# A nanobody against a viral NFACT RNA-binding domain-containing protein

The binder covers a mixed surface: an acidic helix studded with methionine, the loop that follows it, a neighbouring strand and the N-terminus. The target is an NFACT RNA-binding domain-containing protein from a viral metagenome, possibly a single domain of it. All structures and outcomes here come from computation, not experiment.

Target: MITKNIFVPAVSREIEFYIGENAQDNFDMIDMCKPIDIWFHLHNTSSCHVIANMPGDQNYNRRQISKIIIQGAQCCKEHSKLRSSKDVEIIYTRLTNITKTHVIGQVNARESKIMTI

Starting nanobody: QVQLQESGGGLVQPGGSLRLSCTASESISSFRNIGWYRQISGKERELVARIYSPGDYPDYSDSVKGRFTITRDNTKNTVYLQMNSLKRGDTAVYYCNARLLRGGRILNIWGQGTQVTVSS

Computed backbone of the complex, before any changes:
Amino acid sequence: MITKNIFVPAVSREIEFYIGENAQDNFDMIDMCKPIDIWFHLHNTSSCHVIANMPGDQNYNRRQISKIIIQGAQCCKEHSKLRSSKDVEIIYTRLTNITKTHVIGQVNARESKIMTI
Amino acid sequence: QVQLQESGGGLVQPGGSLRLSCTASESISSFRNIGWYRQISGKERELVARIYSPGDYPDYSDSVKGRFTITRDNTKNTVYLQMNSLKRGDTAVYYCNARLLRGGRILNIWGQGTQVTVSS
């Protein structure tokens, strides 16, 4: 597992992102992280999981959350086989919407959204 | 080394109550989550309840919602499980579990377990 701290100007703090390096990391991250944390993956293709550790000590508005999401999507793309591609689709949702499957590292994502970067 | 010590298990009649305690050997304020799993004889270990940090987000299995309550006391490094309206199907060994991030690694720490028996 890789940990990255990225300063997000819109929230005036560093946000911590976790990047799974294998299928077991991806499941261990889900078990550690909060229901409000945001999960990222390449849409319809194999990739690492990324989880944004959302601060629980403040309420952020939609614009602030959107800036964190942009950083998580960029982090997911940068650690993927598509890092040099244009128009990469990143799927994301809150961890409360993630269910593990019987295949290690594989999840079902409910109420997900797509960002193209 | 993080250690978890459970207490408060025992024998209770159906409809009765018990309170389990889990005390950590260090501050629990930095733990990502701490809670309780159980192993019913002949079955795999299952989640009962856990509480996340920060923000004190509780997570309960469907089988215990409305009957069990998890709480945390950071000053005592202790998590509690209040178990009300106990049923024979709640009979199990109850394990304290903590997950924490240390040195870039996810540590998964288990207590030794405490027996809860619901019988008339």

Numbering is sequential along each chain and follows no antibody scheme. Substitutions are always in the binder, and each variant is built on and compared with the best design so far, initially the starting nanobody.

## What do R32->M, P54->W and G104->M do to complex formation?

It is predicted to be strongly disfavoured. No reliable binding pose emerges, so new contacts cannot be read. In CDR1, R32 had formed a salt bridge with target E16 and a hydrogen bond to target Y18, which methionine cannot replace. P54 (CDR2) and G104 (CDR3) had only grazed the target.

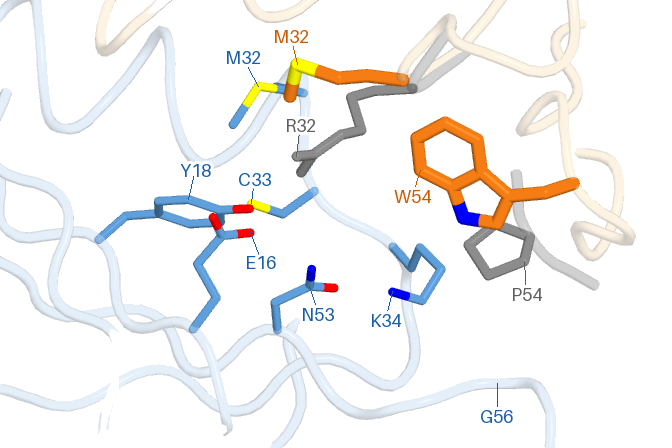
R32->M and P54->W overlaid on the earlier pose near target E16, Y18 and K34, with old side chains gray, new ones orange and target residues blue. Each close-up shows one of several predicted models, with close polar atoms joined by dashes; the text goes by what most predictions agree on, which may be fewer bonds.

## Is the complex favoured or disfavoured by N33->K, P54->Q and R99->Y?

Disfavoured, the prediction says. Binder N33 hydrogen-bonds to the backbone of target D31 and M32, whereas lysine keeps only the D31 bond. In CDR3, Y99 rests against those residues but gives up arginine's salt bridge with D31. Q54 finds no steady partner, and CDR2 loses some hold on the target loop.

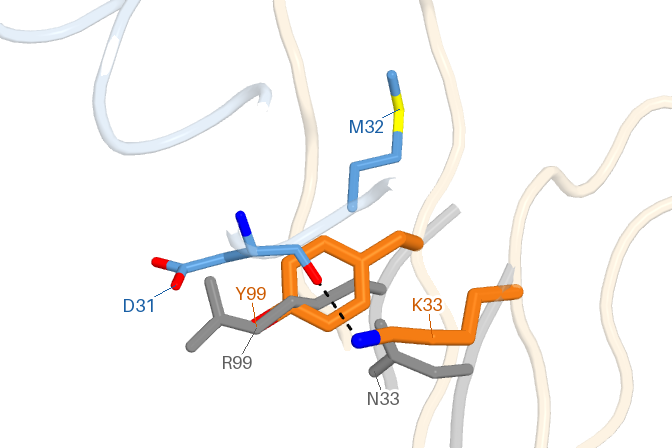
N33->K and R99->Y beside target D31 and M32.

## Does the R32->S, S53->D, Y57->F, L101->P variant bind less well?

Yes, much less well in the model. S32 still touches target M32 but loses the bonds to target E16 and Y18, probably for lack of reach. F57 leaves target K34, D53 makes no lasting contact, and P101 meets target M32.

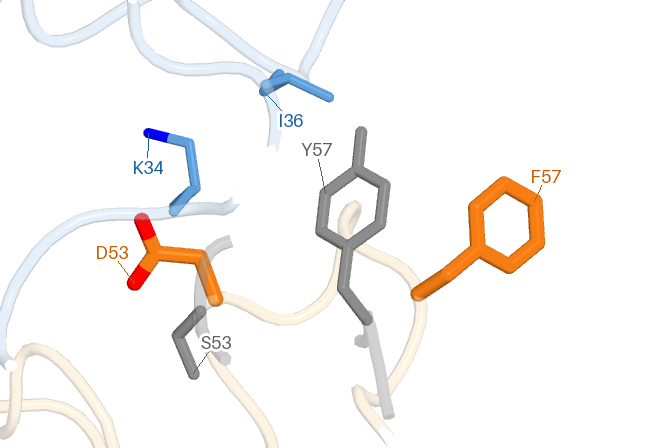
Y57->F and S53->D, shown with target K34 and I36.

## What happens to binding with Y57->F and L100->A?

It is predicted to improve, making this the best design so far. The CDR2 ring at 57 moves from target K34 to I36, a hydrophobic partner that suits phenylalanine. Position 100 has no steady target contact before or after, and either substitution could be responsible.

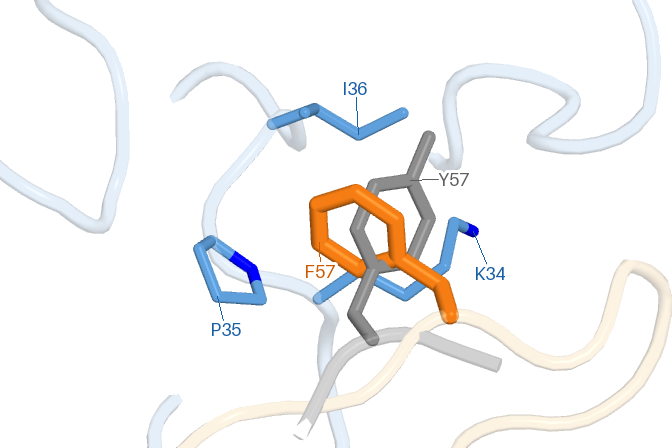
Y57->F beside target K34, P35 and I36.

## How do R32->Y, N33->E and R99->F affect the bound state?

It is predicted to be greatly destabilised, with no trustworthy pose. The variant removes the arginines paired with target E16 and D31 and puts a negative charge where N33 bonded to the target backbone. That may suit an acidic surface poorly, though the effects cannot be separated.

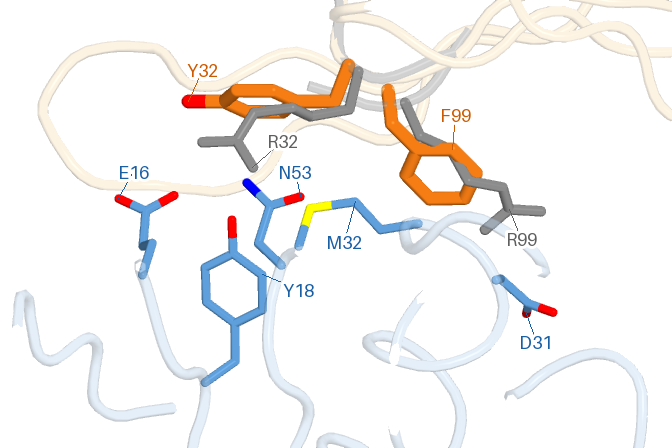
R32->Y and R99->F overlaid on the earlier pose near target E16, Y18, D31 and M32.

## Do Y52->I and G104->S improve binding, or are they a liability?

Together they are a large predicted liability. In CDR2, Y52 lies along target C33, K34 and P35 and hydrogen-bonds to the C33 backbone. Isoleucine loses that bond and the P35 contact. New backbone bonds, from S104 to target M1 and from binder R50 to C33, apparently do not compensate.

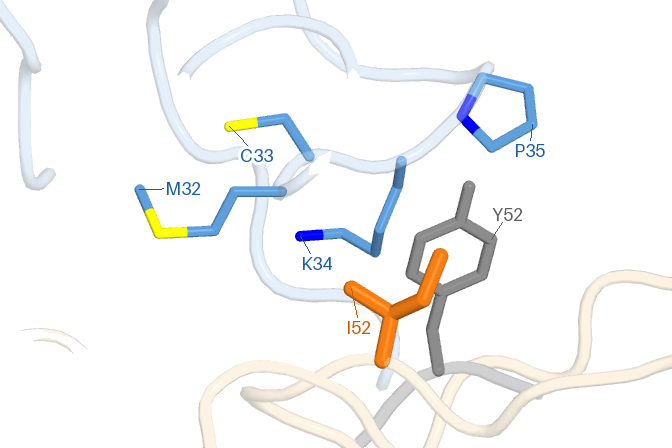
Y52->I against target M32, C33, K34 and P35.

## What outcome is expected from R32->Y and L101->H?

Complex formation is expected to be strongly disfavoured. Y32 still leans on target M32 but loses the links to target E16 and Y18. In CDR3, L101 had also nestled against M32, and the more polar histidine has no steady contact.

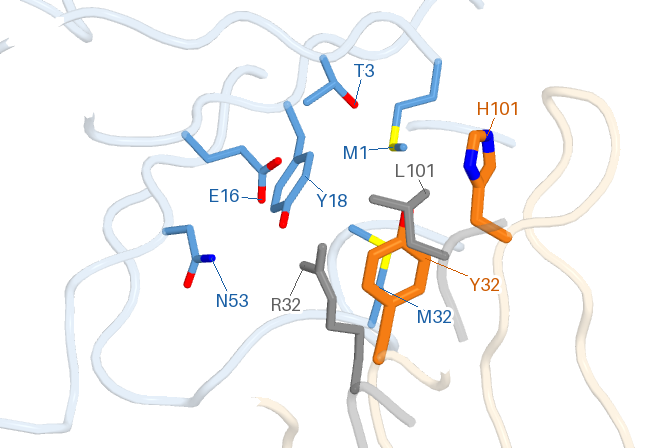
R32->Y and L101->H near target M1, E16, Y18 and M32.

## Do Y52->L and L101->F favour or disfavour the complex?

They heavily disfavour it in the prediction. L52 keeps only target K34, while F101 shifts from target M32 to M1 and T3. Binder N33 loses its backbone bonds and binder P54 meets target N53, P55 and G56, suggesting that the nanobody has slipped.

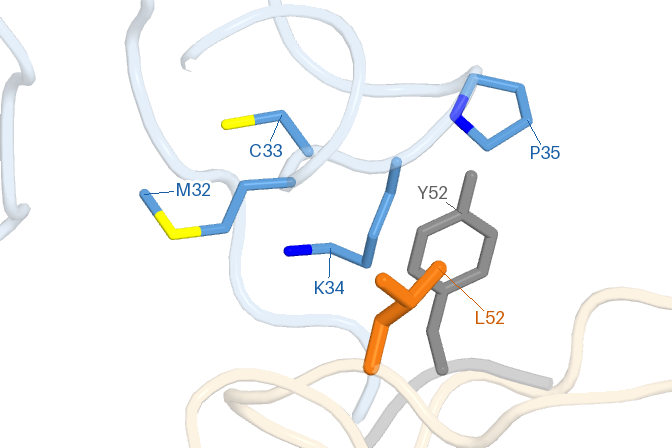
Y52->L beside target M32, C33, K34 and P35.

## Is binding weaker with R32->H, Y52->R, L101->I and G104->D?

Yes, predicted binding is far weaker. H32 keeps the bond to target Y18 but not the E16 salt bridge. R52 bonds to the target C33 backbone without tyrosine's contact along the loop. I101 adds target M1 and Y18, and D104 bonds to the target T3 backbone, but the hold on target D31 and M32 loosens.

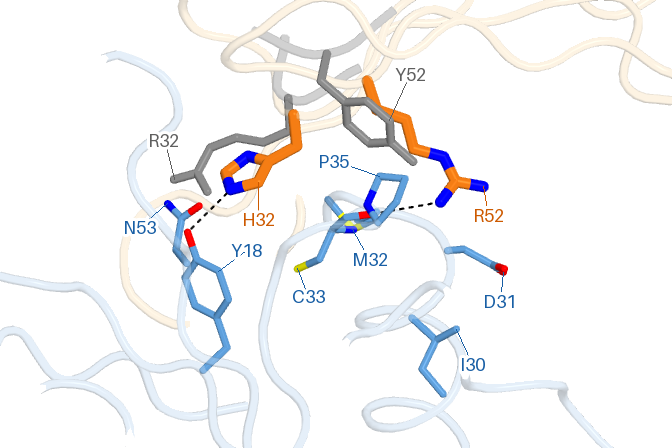
Y52->R and R32->H near target Y18, M32, C33 and P35.

## What becomes of binding with R32->V and Y52->W?

It is predicted to weaken sharply. V32 has no polar group for target E16 or Y18. W52 bonds to the backbone of target M32 instead of C33 and loses P35, while binder N33 and R99 lose their bonds to target D31. A bigger ring may not fit here.

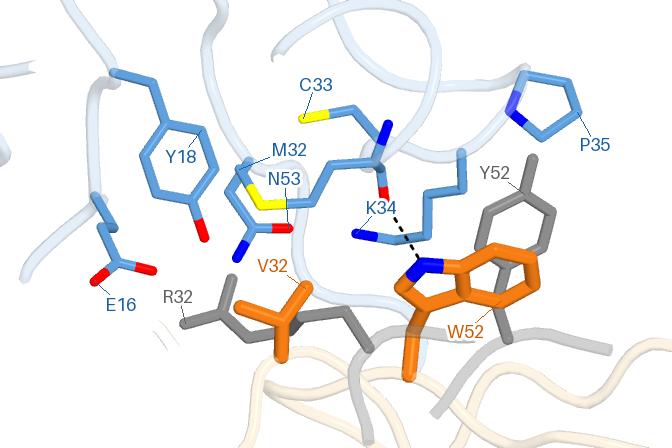
Y52->W and R32->V near target E16, Y18 and M32 through P35.

## What is the impact of F57->Y, R99->F and L101->I on the bound state?

It is predicted to be stabilised, and this becomes the best design so far. F99 trades the salt bridge with target D31 for broader contact across helix residues D28, D31 and M32. I101 extends from target M32 to M1 and Y18, and Y57 returns to target K34. Fuller coverage around the methionines plausibly explains the gain.

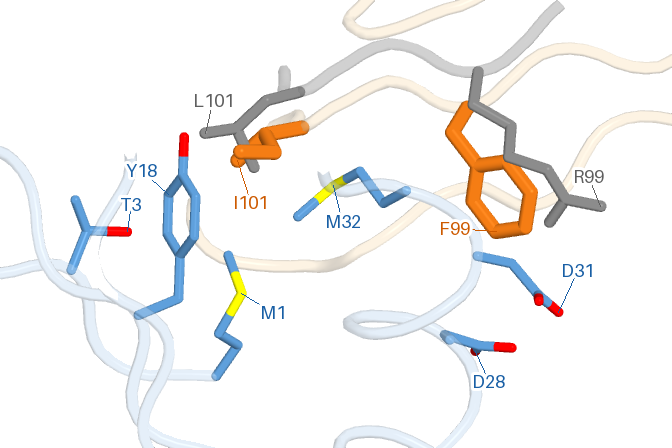
L101->I and R99->F against target M1, Y18, D28, D31 and M32.

## Do S53->T, F99->Y and R105->K help or hinder binding?

They hinder it, by prediction. Y99 gains a hydrogen bond to target D31 but loses contact with D28, so its hydroxyl may be a poor trade. Positions 53 and 105 have no steady target contact either way, though indirect effects are possible.

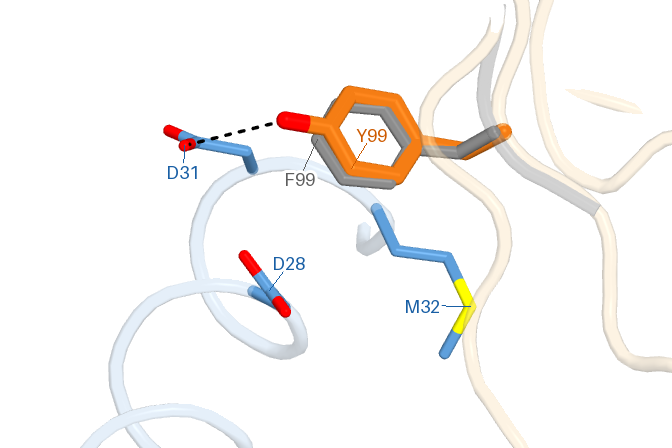
F99->Y beside target D28, D31 and M32.

## What is the forecast for N33->H, Y52->T, Y57->W and G104->R?

Complex formation is predicted to be disfavoured. H33 only brushes target D31 and M32, T52 keeps just K34, and W57 moves from K34 to target G56. R104 gains a salt bridge with target E21 and a backbone bond to M1, which seem not to offset the central losses.

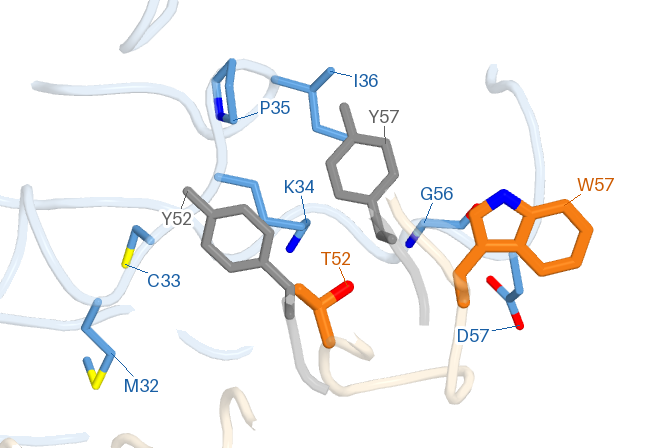
Y52->T and Y57->W near target C33, K34, P35 and G56.

## Is complex formation favoured by R32->K and G103->S?

It is predicted to be about unchanged, so neither substitution is kept. In the best design so far, R32 contacts target Y18 and M32 but no longer pairs with E16. Lysine restores that salt bridge without evident benefit, and position 103 stays off the target.

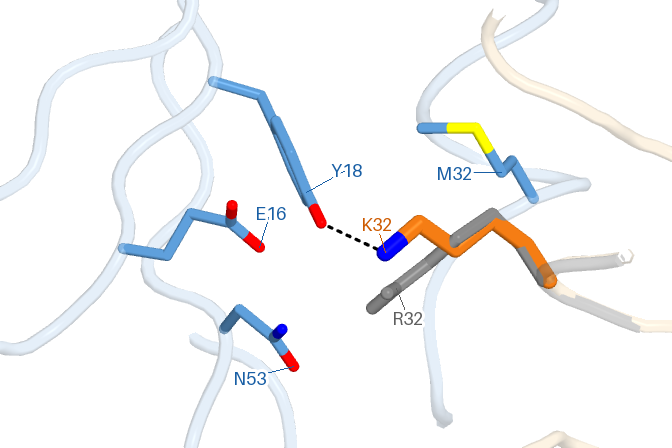
R32->K near target E16, Y18 and M32.

## Does the R32->K, D56->G, P58->L, I101->V variant bind less well?

No, it is predicted to bind better and becomes the best design so far. K32 pairs with target E16, and the smaller V101 keeps only target M1. Binder G104 gains a backbone bond to M1, and binder I106 swaps target M29 for D25. G56 and L58 make no steady contact but may reshape CDR2. Since lysine brought no clear gain in the previous variant, the other substitutions probably contribute.

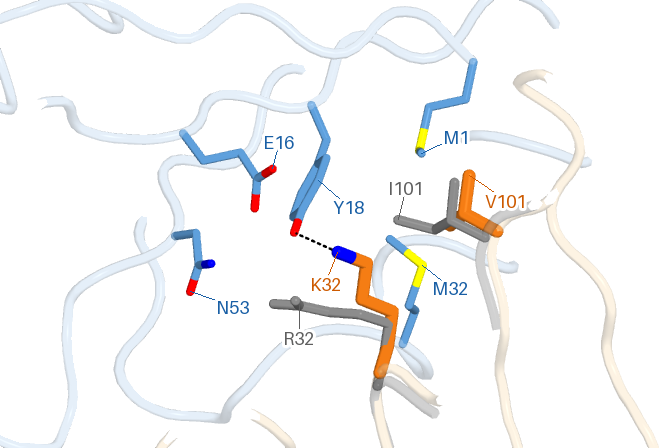
R32->K and I101->V near target M1, E16, Y18 and M32.

## How does binding fare with Y52->T, Y57->F, G104->M and I106->A?

It is predicted to become much weaker, and no dependable pose is found. Y52 and Y57 had covered the target loop from C33 to I36, while in CDR3 G104 bonded to target M1 and I106 lay among M1, D25, D28 and M32. Shrinking 52 and 106 together probably removes support on both sides.

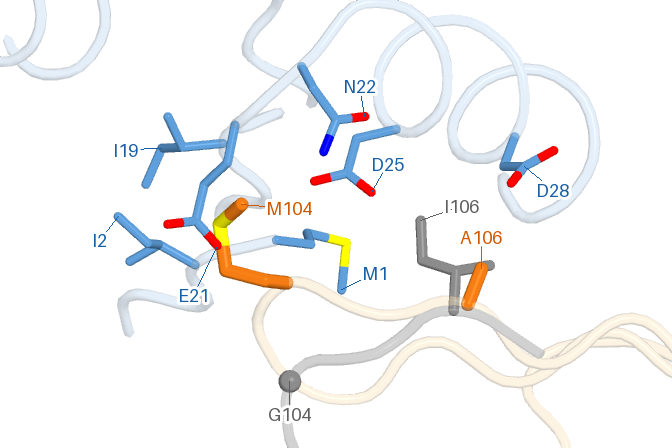
G104->M and I106->A overlaid on the earlier pose near target M1, E21, D25 and D28.

## What do N33->M, R50->K and I106->V do to the bound state?

They greatly destabilise it in the model. M33 cannot make asparagine's hydrogen bonds and hardly reaches target D31 and M32. The shorter V106 loses target D25 and M32. In CDR2, K50 preserves arginine's bond to the D31 backbone, making it a less likely cause.

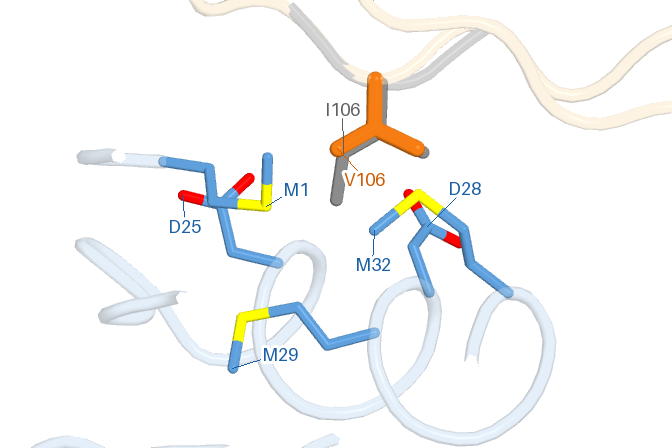
I106->V beside target M1, D25, D28, M29 and M32.

## Are K32->R, G56->N, F99->Y and I106->L a gain or a liability?

A serious liability, according to the prediction. R32 and Y99 keep their predecessors' contacts, and N56 stays clear of the target. L106 exchanges target D25 for M29, and binder G104 loses its bond to target M1. These modest shifts do not readily explain so large a drop.

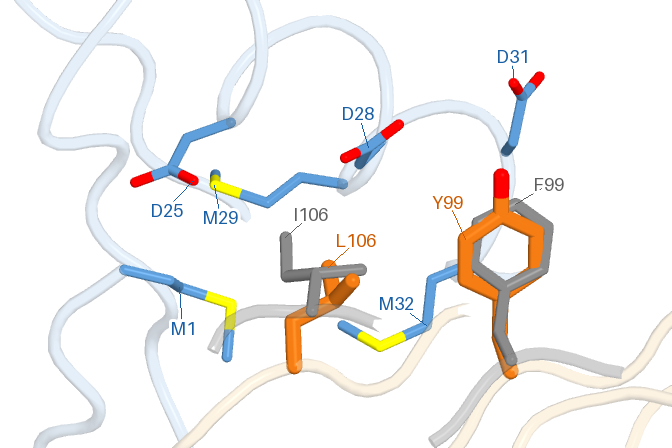
I106->L and F99->Y near target M1, D25, D28, M29, D31 and M32.

## What do K32->R and I106->N mean for complex formation?

It is predicted to be strongly disfavoured. N106 hydrogen-bonds to target D25 and D28 but abandons M1 and M32, and R32 lacks the salt bridge with target E16. Binder V101 and G104 also let go of M1, and Y52 loses its bond to target C33. Polar bonds seem a poor replacement for isoleucine's nonpolar contact.

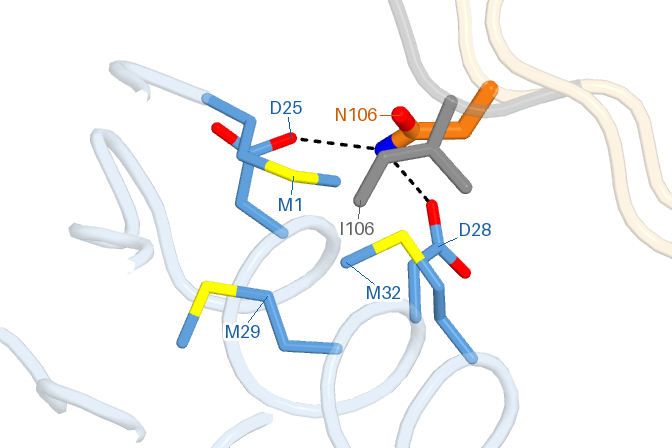
I106->N beside target M1, D25, D28, M29 and M32.

## What does this target want from a binder?

The best design overall carries R32->K, D56->G, P58->L, R99->F, L100->A and L101->V, with Y57 restored. It is predicted to bind far better than the starting nanobody, through a confidently modelled interface.

Final nanobody: QVQLQESGGGLVQPGGSLRLSCTASESISSFKNIGWYRQISGKERELVARIYSPGGYLDYSDSVKGRFTITRDNTKNTVYLQMNSLKRGDTAVYYCNAFAVRGGRILNIWGQGTQVTVSS

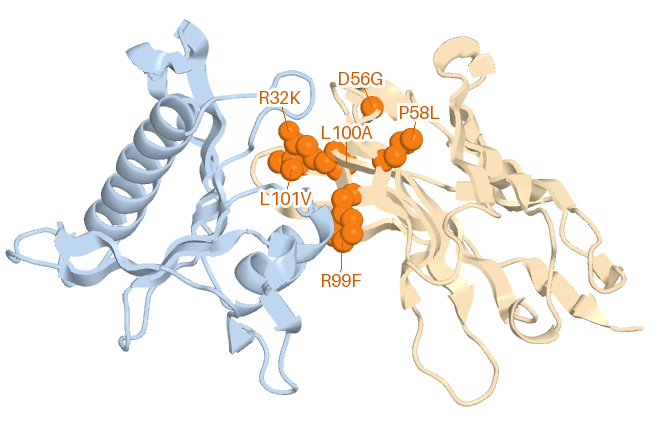
The whole final complex, with the target pale blue, the binder pale orange and side chains that differ from the start as orange spheres.

Because substitutions came in groups, single-position preferences are inferences. In CDR1, the predictions favour lysine or arginine at 32, reaching target E16 and Y18, and asparagine at 33 for the backbone of target D31 and M32. In CDR2, they favour R50 bonding to the D31 backbone, tyrosine at 52 along target C33 to P35, and tyrosine or phenylalanine at 57 on the same loop.

In CDR3, they favour nonpolar coverage of the target's helix and N-terminus: phenylalanine at 99, valine or isoleucine at 101 and isoleucine at 106, with glycine at 104 bonding to the target M1 backbone.

They argue against removing the positive charge at 32 or replacing N33, Y52 or I106, since every variant that did so fared worse. Tyrosine at 99 likewise appeared only in poorer variants. Despite the helix's acidity, they do not favour adding polar bonds at the expense of a close fit around target M1 and M32.